# Substitutions in a nanobody against a Methylocaldum dehydratase

The target is 3-hydroxymyristoyl/3-hydroxydecanoyl-(acyl carrier protein) dehydratase from Methylocaldum.

Target sequence: MTTKSHLVSAEQPVFAGHFPGNPILPGVLLLAFARRTLTETYGYPCRIRRIVRQKFLAPVLPSQTVQVECVPTGSDRLPTEVACRFVNQDGVLVAKADFVVEFSS

Starting nanobody, numbered sequentially along its chain: QVQLQESGGGVVGPGGSLRLACAFSGRTDDDMVIAWFRQTPGEERDFVAAIYLSIGKASYGDFVEGRFTITRDNAKNTVNLQMNFLKPEDTADYYCAAFILDREDNIYIYWGQGTQVTVSS

Computed backbone of the complex, before any changes:
């Protein structure tokens, strides 16, 4: 199991064109957080190759902190699939996603 | 550095169909999301549909109710929005947008110029 916290920076360039109800932004942010978490955990650049499933349960807002918890499937060295949970600073589960991943060594 | 060009807008009667296209260029092999939004005068832009280019996953706004389909044309750098069973309330300017995640995890949005869809009663 790997765990890393990420700030939803209010300085993200996409927020300069912000509009209410943008459902794409949470998905892209969570992909970025998962990729960063896996890269830092395993020490090699990580690529998300496929989203096996993804469920959004609560909003992801600027200035929040998101903790990413990833559980690998199979080998402990460099997994090919991970199950991820995304929890905000208030302990609310905001999303779940299963990814097919690839590491560059 | 992504360039977007919409086409396919026009005037149609209620219950009719239109096919919008968004041609994109500039970056290739990106983890991009191509999306359609619409805007009526005095309102914020509403999400219509999106497709994650690298994985082919599509999502839709609630008001679509199965009437629209977003697809990627694998032969071209083009994303299409097939709109069926159009209603007068679908009248709006439709914008193509690209969401790009760079290697520093910054998220950028690029907008097209828009294409008008009018459903006249």
């Amino acid at each position: 199991m790997t765990t890393k916290s990420h700030l939803v920076s209010a300085e993200q360039p996409v927020f300069a064109g912000h509009f209410p109800g943008n459902p794409i932004l949470p998905g892209v942010l969570l992909l970025a957080f998962a990729r960063r978490t896996l890269t830092e955990t395993y020490g090699y650049p990580c690529r998300i190759r496929r989203i096996v499933r993804q469920k959004f349960l609560a909003p992801v807002l600027p200035s929040q902190t998101v903790q990413v918890e990833c559980v690998p499937t199979g080998s402990d060295r460099l997994p090919t699939e991970v199950a991820c949970r995304f929890v905000n600073q208030d302990g609310v589960l905001v999303a779940k996603a299963d990814f097919v991943v690839e590491f560059s060594s | 550095q992504v360039q977007l060009q919409e086409s396919g807008g026009g005037v149609v009667g209620p219950g009719g169909s239109l096919r919008l296209a968004c041609a994109f260029s500039g970056r290739t092999d990106d983890d991009m999301v191509i999306a359609w939004f619409r805007q009526t005068p005095g309102e914020e832009r509403d999400f219509v549909a999106a497709i994650y280019l690298s994985i082919g996953k599509a999502s839709y706004g609630d008001f679509v109710e199965g009437r629209f389909t977003i697809t990627r044309d694998n032969a071209k750098n083009t994303v299409n929005l097939q709109m069926n069973f159009l209603k007068p309330e679908d009248t709006a300017d439709y914008y193509c947008a690209a969401f790009i995640l760079d290697r520093e995890d910054n998220i950028y949005i690029y907008w097209g110029q828009g294409t008008q869809v009018t459903v006249s009663s």

All structures and binding effects described here are computed predictions, not measurements.

## Step 1: D30L/I109L

Binder D30 lies in CDR1 and I109 in CDR3. Their contacts are unknown because the starting design cannot be placed reliably on the target.

The variant is more likely to bind, by the model, and becomes the current lead. L109 rests against target V14 and F19, while L30 finds no consistent partner. Leucine plausibly suits that nonpolar patch, though either substitution could be responsible.

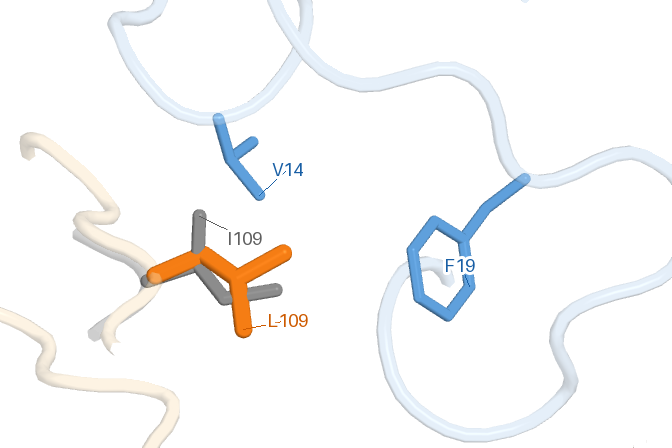
I109L beside target V14 and F19, with the old side chain gray, the new one orange and target residues blue. Here and below, any dashes link polar atoms that lie close in one sampled model; the discussion ignores those that don't recur across predictions.

## Step 2: S54N/F99G

Binder S54 in CDR2 grazes target R47 and R49. F99 in CDR3 lies against target V14, N22 and I24.

The modelled interaction gets weaker, and the pair is dropped. No dependable pose emerges. Glycine removes a large hydrophobic side chain and loosens the loop, probably a greater disturbance than exchanging serine for asparagine.

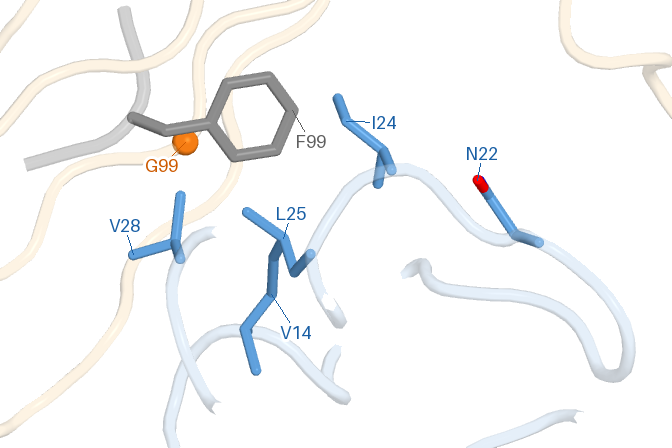
F99G with target V14, N22, I24, L25 and V28.

## Step 3: I107T/Y108W

In CDR3, I107 hydrogen-bonds through its backbone to target Q12 and to the backbone of V14, and nestles among V14, L25, V28 and L29. Binder Y108 leans on target P13.

By the model, this variant is much less likely to bind, so the current lead stays. Its placement is uncertain. Threonine would bring a hydroxyl into a hydrophobic cluster, a plausible cost, but its effect is not separated from that of tryptophan.

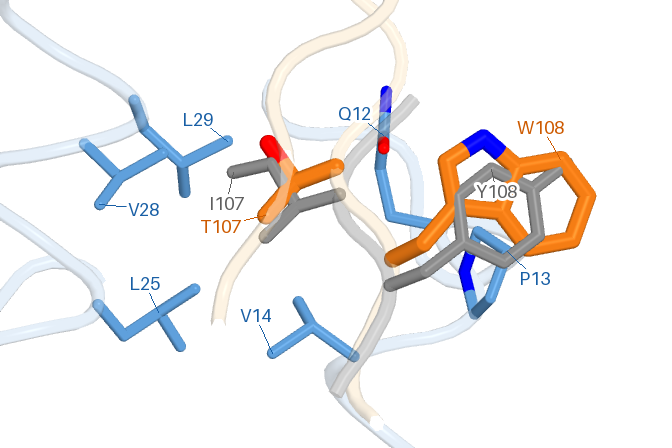
I107T/Y108W with target Q12, P13, V14, L25, V28 and L29.

## Step 4: Y52I/Y108E

Y52 in CDR2 brushes target I24, G27, V28 and I51, while binder Y108 covers target P13.

The modelled interaction weakens sharply, and neither substitution is kept. The variant has no reliable position on the target. Glutamate likely covers proline poorly compared with an aromatic ring, and isoleucine may lack the reach of Y52.

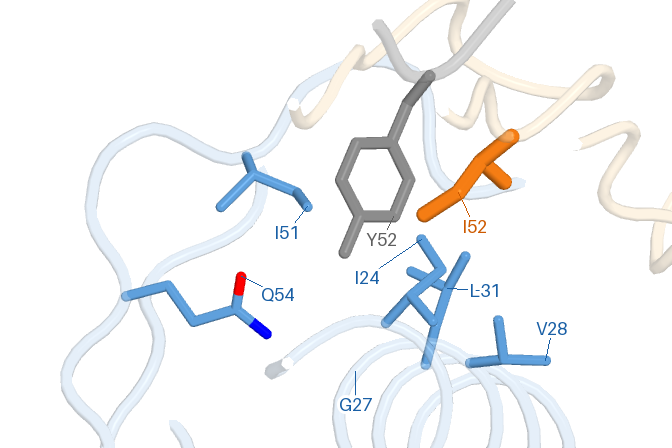
Y52I with target I24, G27, V28, L31, I51 and Q54.

## Step 5: V33Y/F99S

V33 in CDR1 touches target I24, which binder F99 also contacts along with V14 and N22.

This pair is less likely to bind, by the model, and is set aside. The complex is too uncertain to assign contacts. Small, polar serine probably cannot replace the hydrophobic packing of F99, and tyrosine may crowd the space valine occupies.

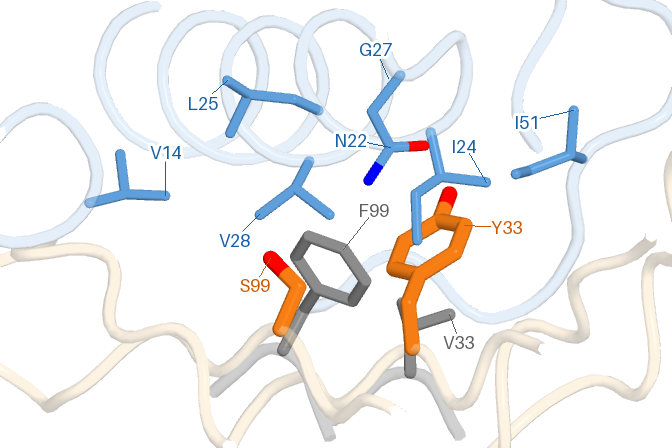
V33Y/F99S with target V14, N22, I24, L25, G27, V28 and I51.

## Step 6: V33I/N106Y

Binder V33 sits against target I24, and N106 in CDR3 against target P13.

The result is a weaker modelled interaction with no trustworthy pose, leaving the current lead unchanged. Both side chains grow, so crowding is possible, but the contacts do not show which matters.

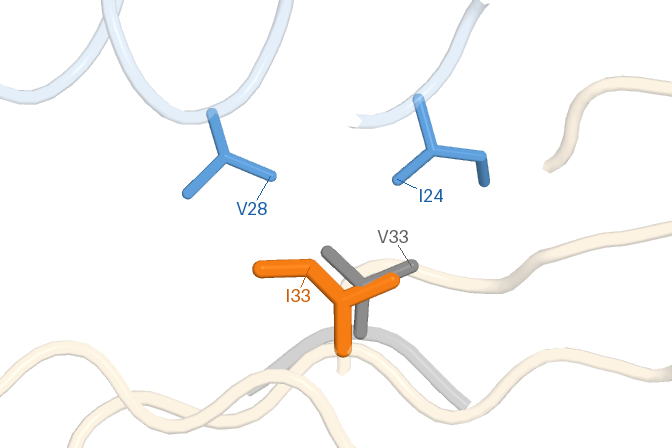
V33I with target I24 and V28.

## Step 7: D105Q/L109F

D105 in CDR3 forms salt bridges with target R35 and R36, packs against A32 and R36, and makes a backbone hydrogen bond to Q12. Binder L109 meets target V14 and F19.

Binding becomes less likely, by the model, and both substitutions are discarded. The binder's placement is unresolved. Neutral glutamine cannot keep the salt bridges, a likely penalty, and phenylalanine may also be too bulky at 109.

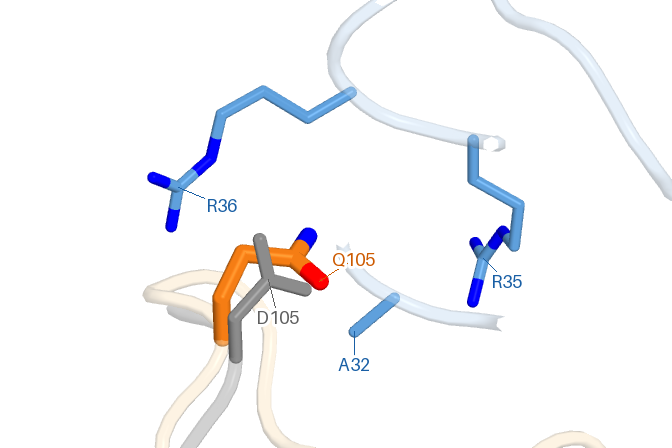
D105Q with target A32, R35 and R36.

## Step 8: L101K/R103S

Both positions are in CDR3. L101 contacts target A32, whereas R103 has no lasting contact with the target.

The modelled interaction gets far weaker, so the current lead stands. No convincing pose is found. Lysine would put positive charge at a nonpolar contact close to target R35, which could be unfavorable. Losing R103 might separately affect the loop's shape.

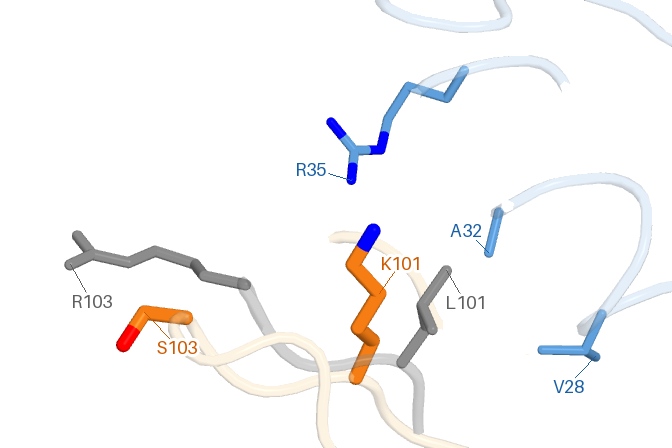
L101K/R103S laid onto the earlier design's pose, with target V28, A32 and R35.

## Step 9: Y52R/I107V

Binder Y52 lightly contacts target I24, G27, V28 and I51. I107 fits among target V14, L25, V28 and L29, with backbone hydrogen bonds to Q12 and V14.

By the model, the variant is less likely to bind, and it is not carried forward. Its pose is again doubtful. Valine, like threonine, may underfill the space around 107, while arginine brings charge to a nonpolar surface.

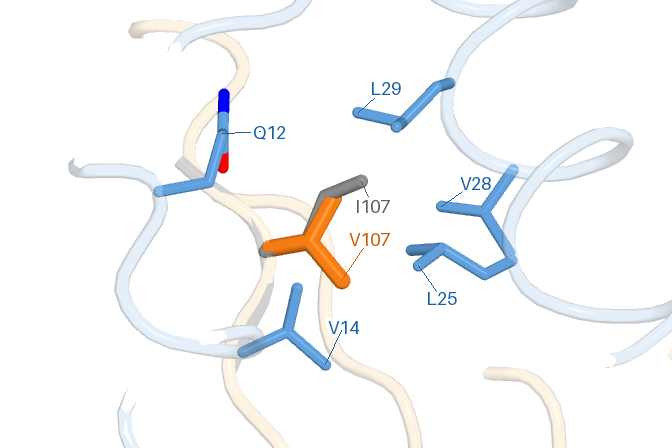
I107V with target Q12, V14, L25, V28 and L29.

## Step 10: I55L/D105K

I55 in CDR2 lies along the target strand at R49, R50 and I51. Binder D105 pairs with target R35 and R36 and also contacts Q12 and A32.

A much weaker modelled interaction follows, and the pair is rejected. The variant does not settle into a credible pose. Charge reversal beside the arginines is the likeliest cause, consistent with the milder setback when 105 is neutral, although the accompanying substitutions differ.

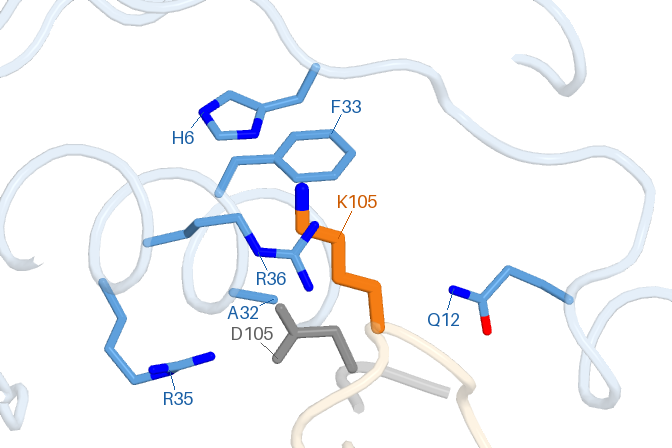
D105K laid onto the earlier design's pose, with target H6, Q12, A32, F33, R35 and R36.

## Step 11: F99R/N106L

Binder F99 contacts target V14, N22 and I24, and binder N106 touches target P13.

This design is far less likely to bind, by the model, and the current lead remains. New contacts cannot be read reliably. Arginine offers bulk but would bury a charge, suggesting that 99 needs hydrophobic character as well as size. The part played by L106 is unknown.

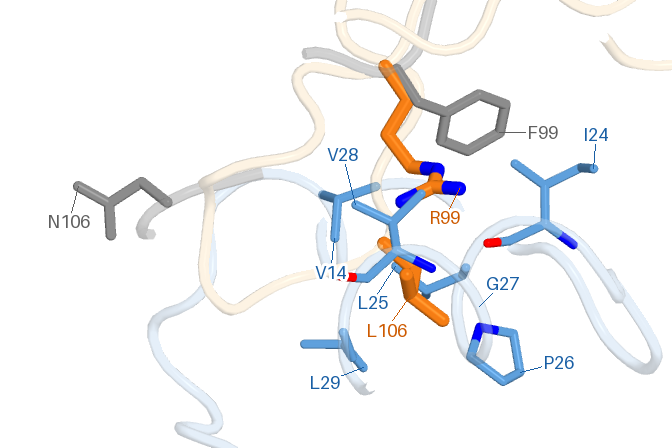
F99R/N106L laid onto the earlier design's pose, with target V14, I24, L25, P26, G27, V28 and L29.

## Step 12: Y52P/L101F

Binder Y52 skims target I24, G27, V28 and I51, while L101 rests on target A32.

The modelled interaction weakens, and neither substitution is retained. The binding geometry is uncertain. Proline removes the aromatic ring and may distort CDR2, and phenylalanine may fit less easily than leucine against the target helix.

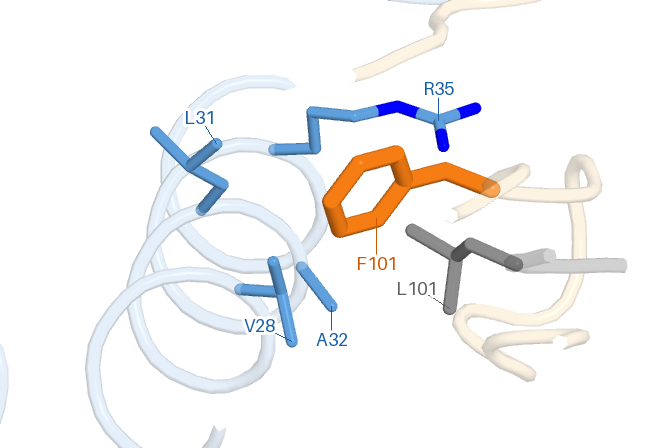
L101F with target V28, L31, A32 and R35.

## Step 13: S54E/N106F

Binder S54 has only glancing contact with target R47 and R49. N106 lies against target P13.

The modelled interaction is essentially unchanged, so the current lead is kept. The pose shifts: binder E54 forms a salt bridge with target R35, and F106 reaches target L7. Binder D31 gains a salt bridge with target R36, V33 meets L29, and framework F47 meets P26. However, F47 leaves target P23 and I24, and binder A50 also leaves I24. These gains and losses may cancel.

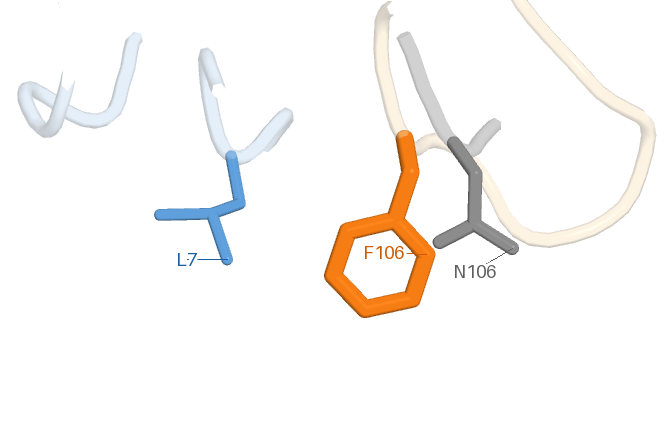
N106F beside target L7, with the old binder laid onto the new pose.

## Step 14: S54E/K57H

Both positions lie in CDR2. S54 is at the fringe of target R47 and R49, and K57 touches target I51.

The modelled interaction gets stronger, making this the current lead. In a shifted pose, binder E54 forms a salt bridge with target R47, while H57 contacts target L31, I51 and Q54 and hydrogen-bonds to Q54. Binder D31 gains target R36, V33 gains L29 and E44 gains G21. Binder F47 and A50 lose the same P23 and I24 contacts as in step 13.

Adding an acid and removing a lysine probably suits this arginine-rich surface. Since S54E brings no net gain alongside N106F, H57 may matter, but neither is tested alone.

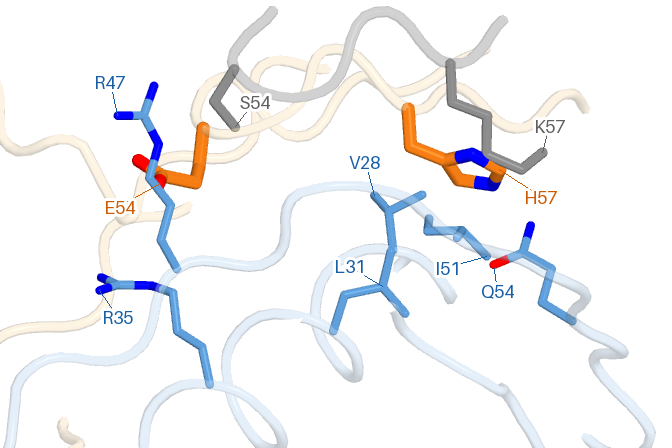
S54E/K57H with target V28, L31, R35, R47, I51 and Q54.

## Step 15: D31Y/F99L

In the current lead, D31 in CDR1 forms salt bridges with target R35 and R36. Binder F99 now contacts target V14, F19, L25, P26 and L29.

The variant is more likely to bind, by the model, and takes over as the current lead. Binder Y31 packs against target L31 and I48 and hydrogen-bonds to the I48 backbone. L99 lies against target F19, I24, L25 and V28. The pose moves again, bringing binder L30 onto target R35 and framework F37 onto P20 and N22, while V33 leaves V28 and L29 and E44 leaves G21.

Tyrosine's packing and hydrogen bond may outweigh the lost salt bridges. Unlike glycine, serine or arginine, leucine keeps hydrophobic bulk at 99, which suggests that a ring is not required there.

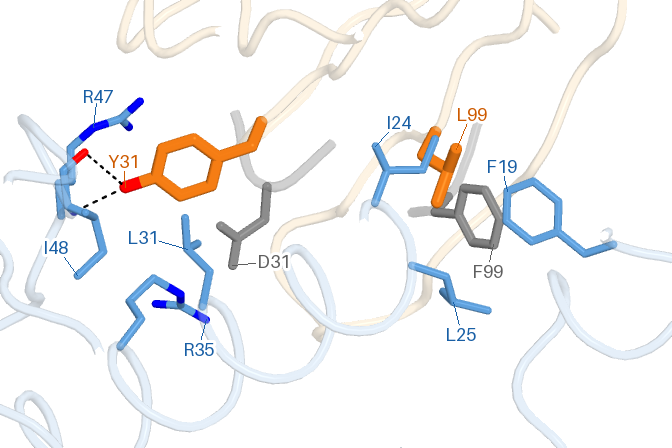
D31Y/F99L with target F19, I24, L25, L31, R35, R47 and I48.

## Step 16: A50Y/Y108W

A50 in CDR2 is back in contact with target I24, and binder Y108 rests on target P13.

The modelled interaction strengthens, and both substitutions are kept. Binder Y50 covers target P23 and I24 and hydrogen-bonds to target Q54, while W108 retains the P13 contact. Tyrosine plausibly fills space that alanine leaves open, though the credit cannot be divided. The tolerance of W108 here points toward I107T as the problem in step 3, albeit in a different background.

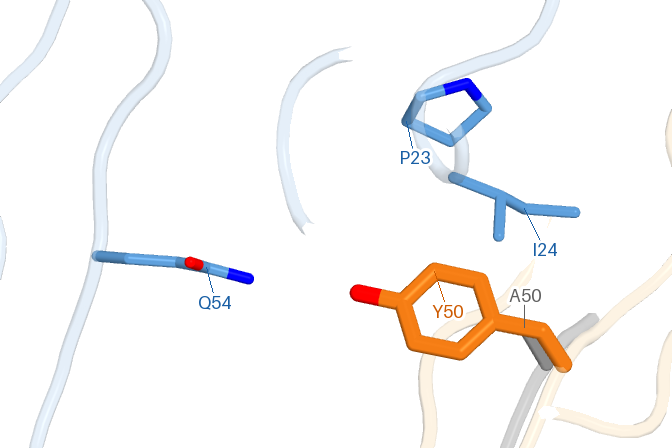
A50Y with target P23, I24 and Q54.

## The final design

The best design comes from step 16 and carries D30L/D31Y/A50Y/S54E/K57H/F99L/Y108W/I109L. It has a confidently predicted interface and is far more likely to bind than the starting nanobody, by the model.

Final sequence: QVQLQESGGGVVGPGGSLRLACAFSGRTDLYMVIAWFRQTPGEERDFVAYIYLEIGHASYGDFVEGRFTITRDNAKNTVNLQMNFLKPEDTADYYCAALILDREDNIWLYWGQGTQVTVSS

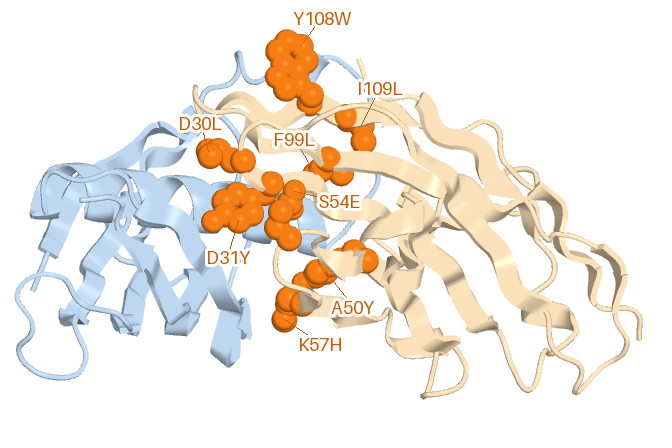
The whole final complex, with the target pale blue, the binder pale orange and side chains that differ from the start as orange spheres.

## What this target wants from a binder

The predictions favor hydrophobic coverage of target V14, F19, I24, L25, V28 and L29. Binder I107, L99 and L109 supply much of it, with I107 also making backbone hydrogen bonds to target Q12 and V14. Framework F37, R45, F47 and W111 extend the contact across target F19 to I24, and V33 adds to it at I24. An aromatic residue at binder 108 suits target P13, and leucine at 101 suits A32.

They also favor an acid at binder 105, facing target R35 and R36, and tyrosines at 31 and 50 that combine packing with hydrogen bonds to the target I48 backbone and Q54. Binder Y52, I55 and H57 gather around target I51. Binder E54 and the H57 hydrogen bond are less certain assets, since neither features in the final contacts.

The predictions argue against small or charged residues at binder 99, shortening I107, replacing Y52, enlarging V33 or L101, placing an acid at 108, neutralizing D105, and putting lysine at 101 or 105. Every substitution is tested in a pair, so these preferences remain inferences.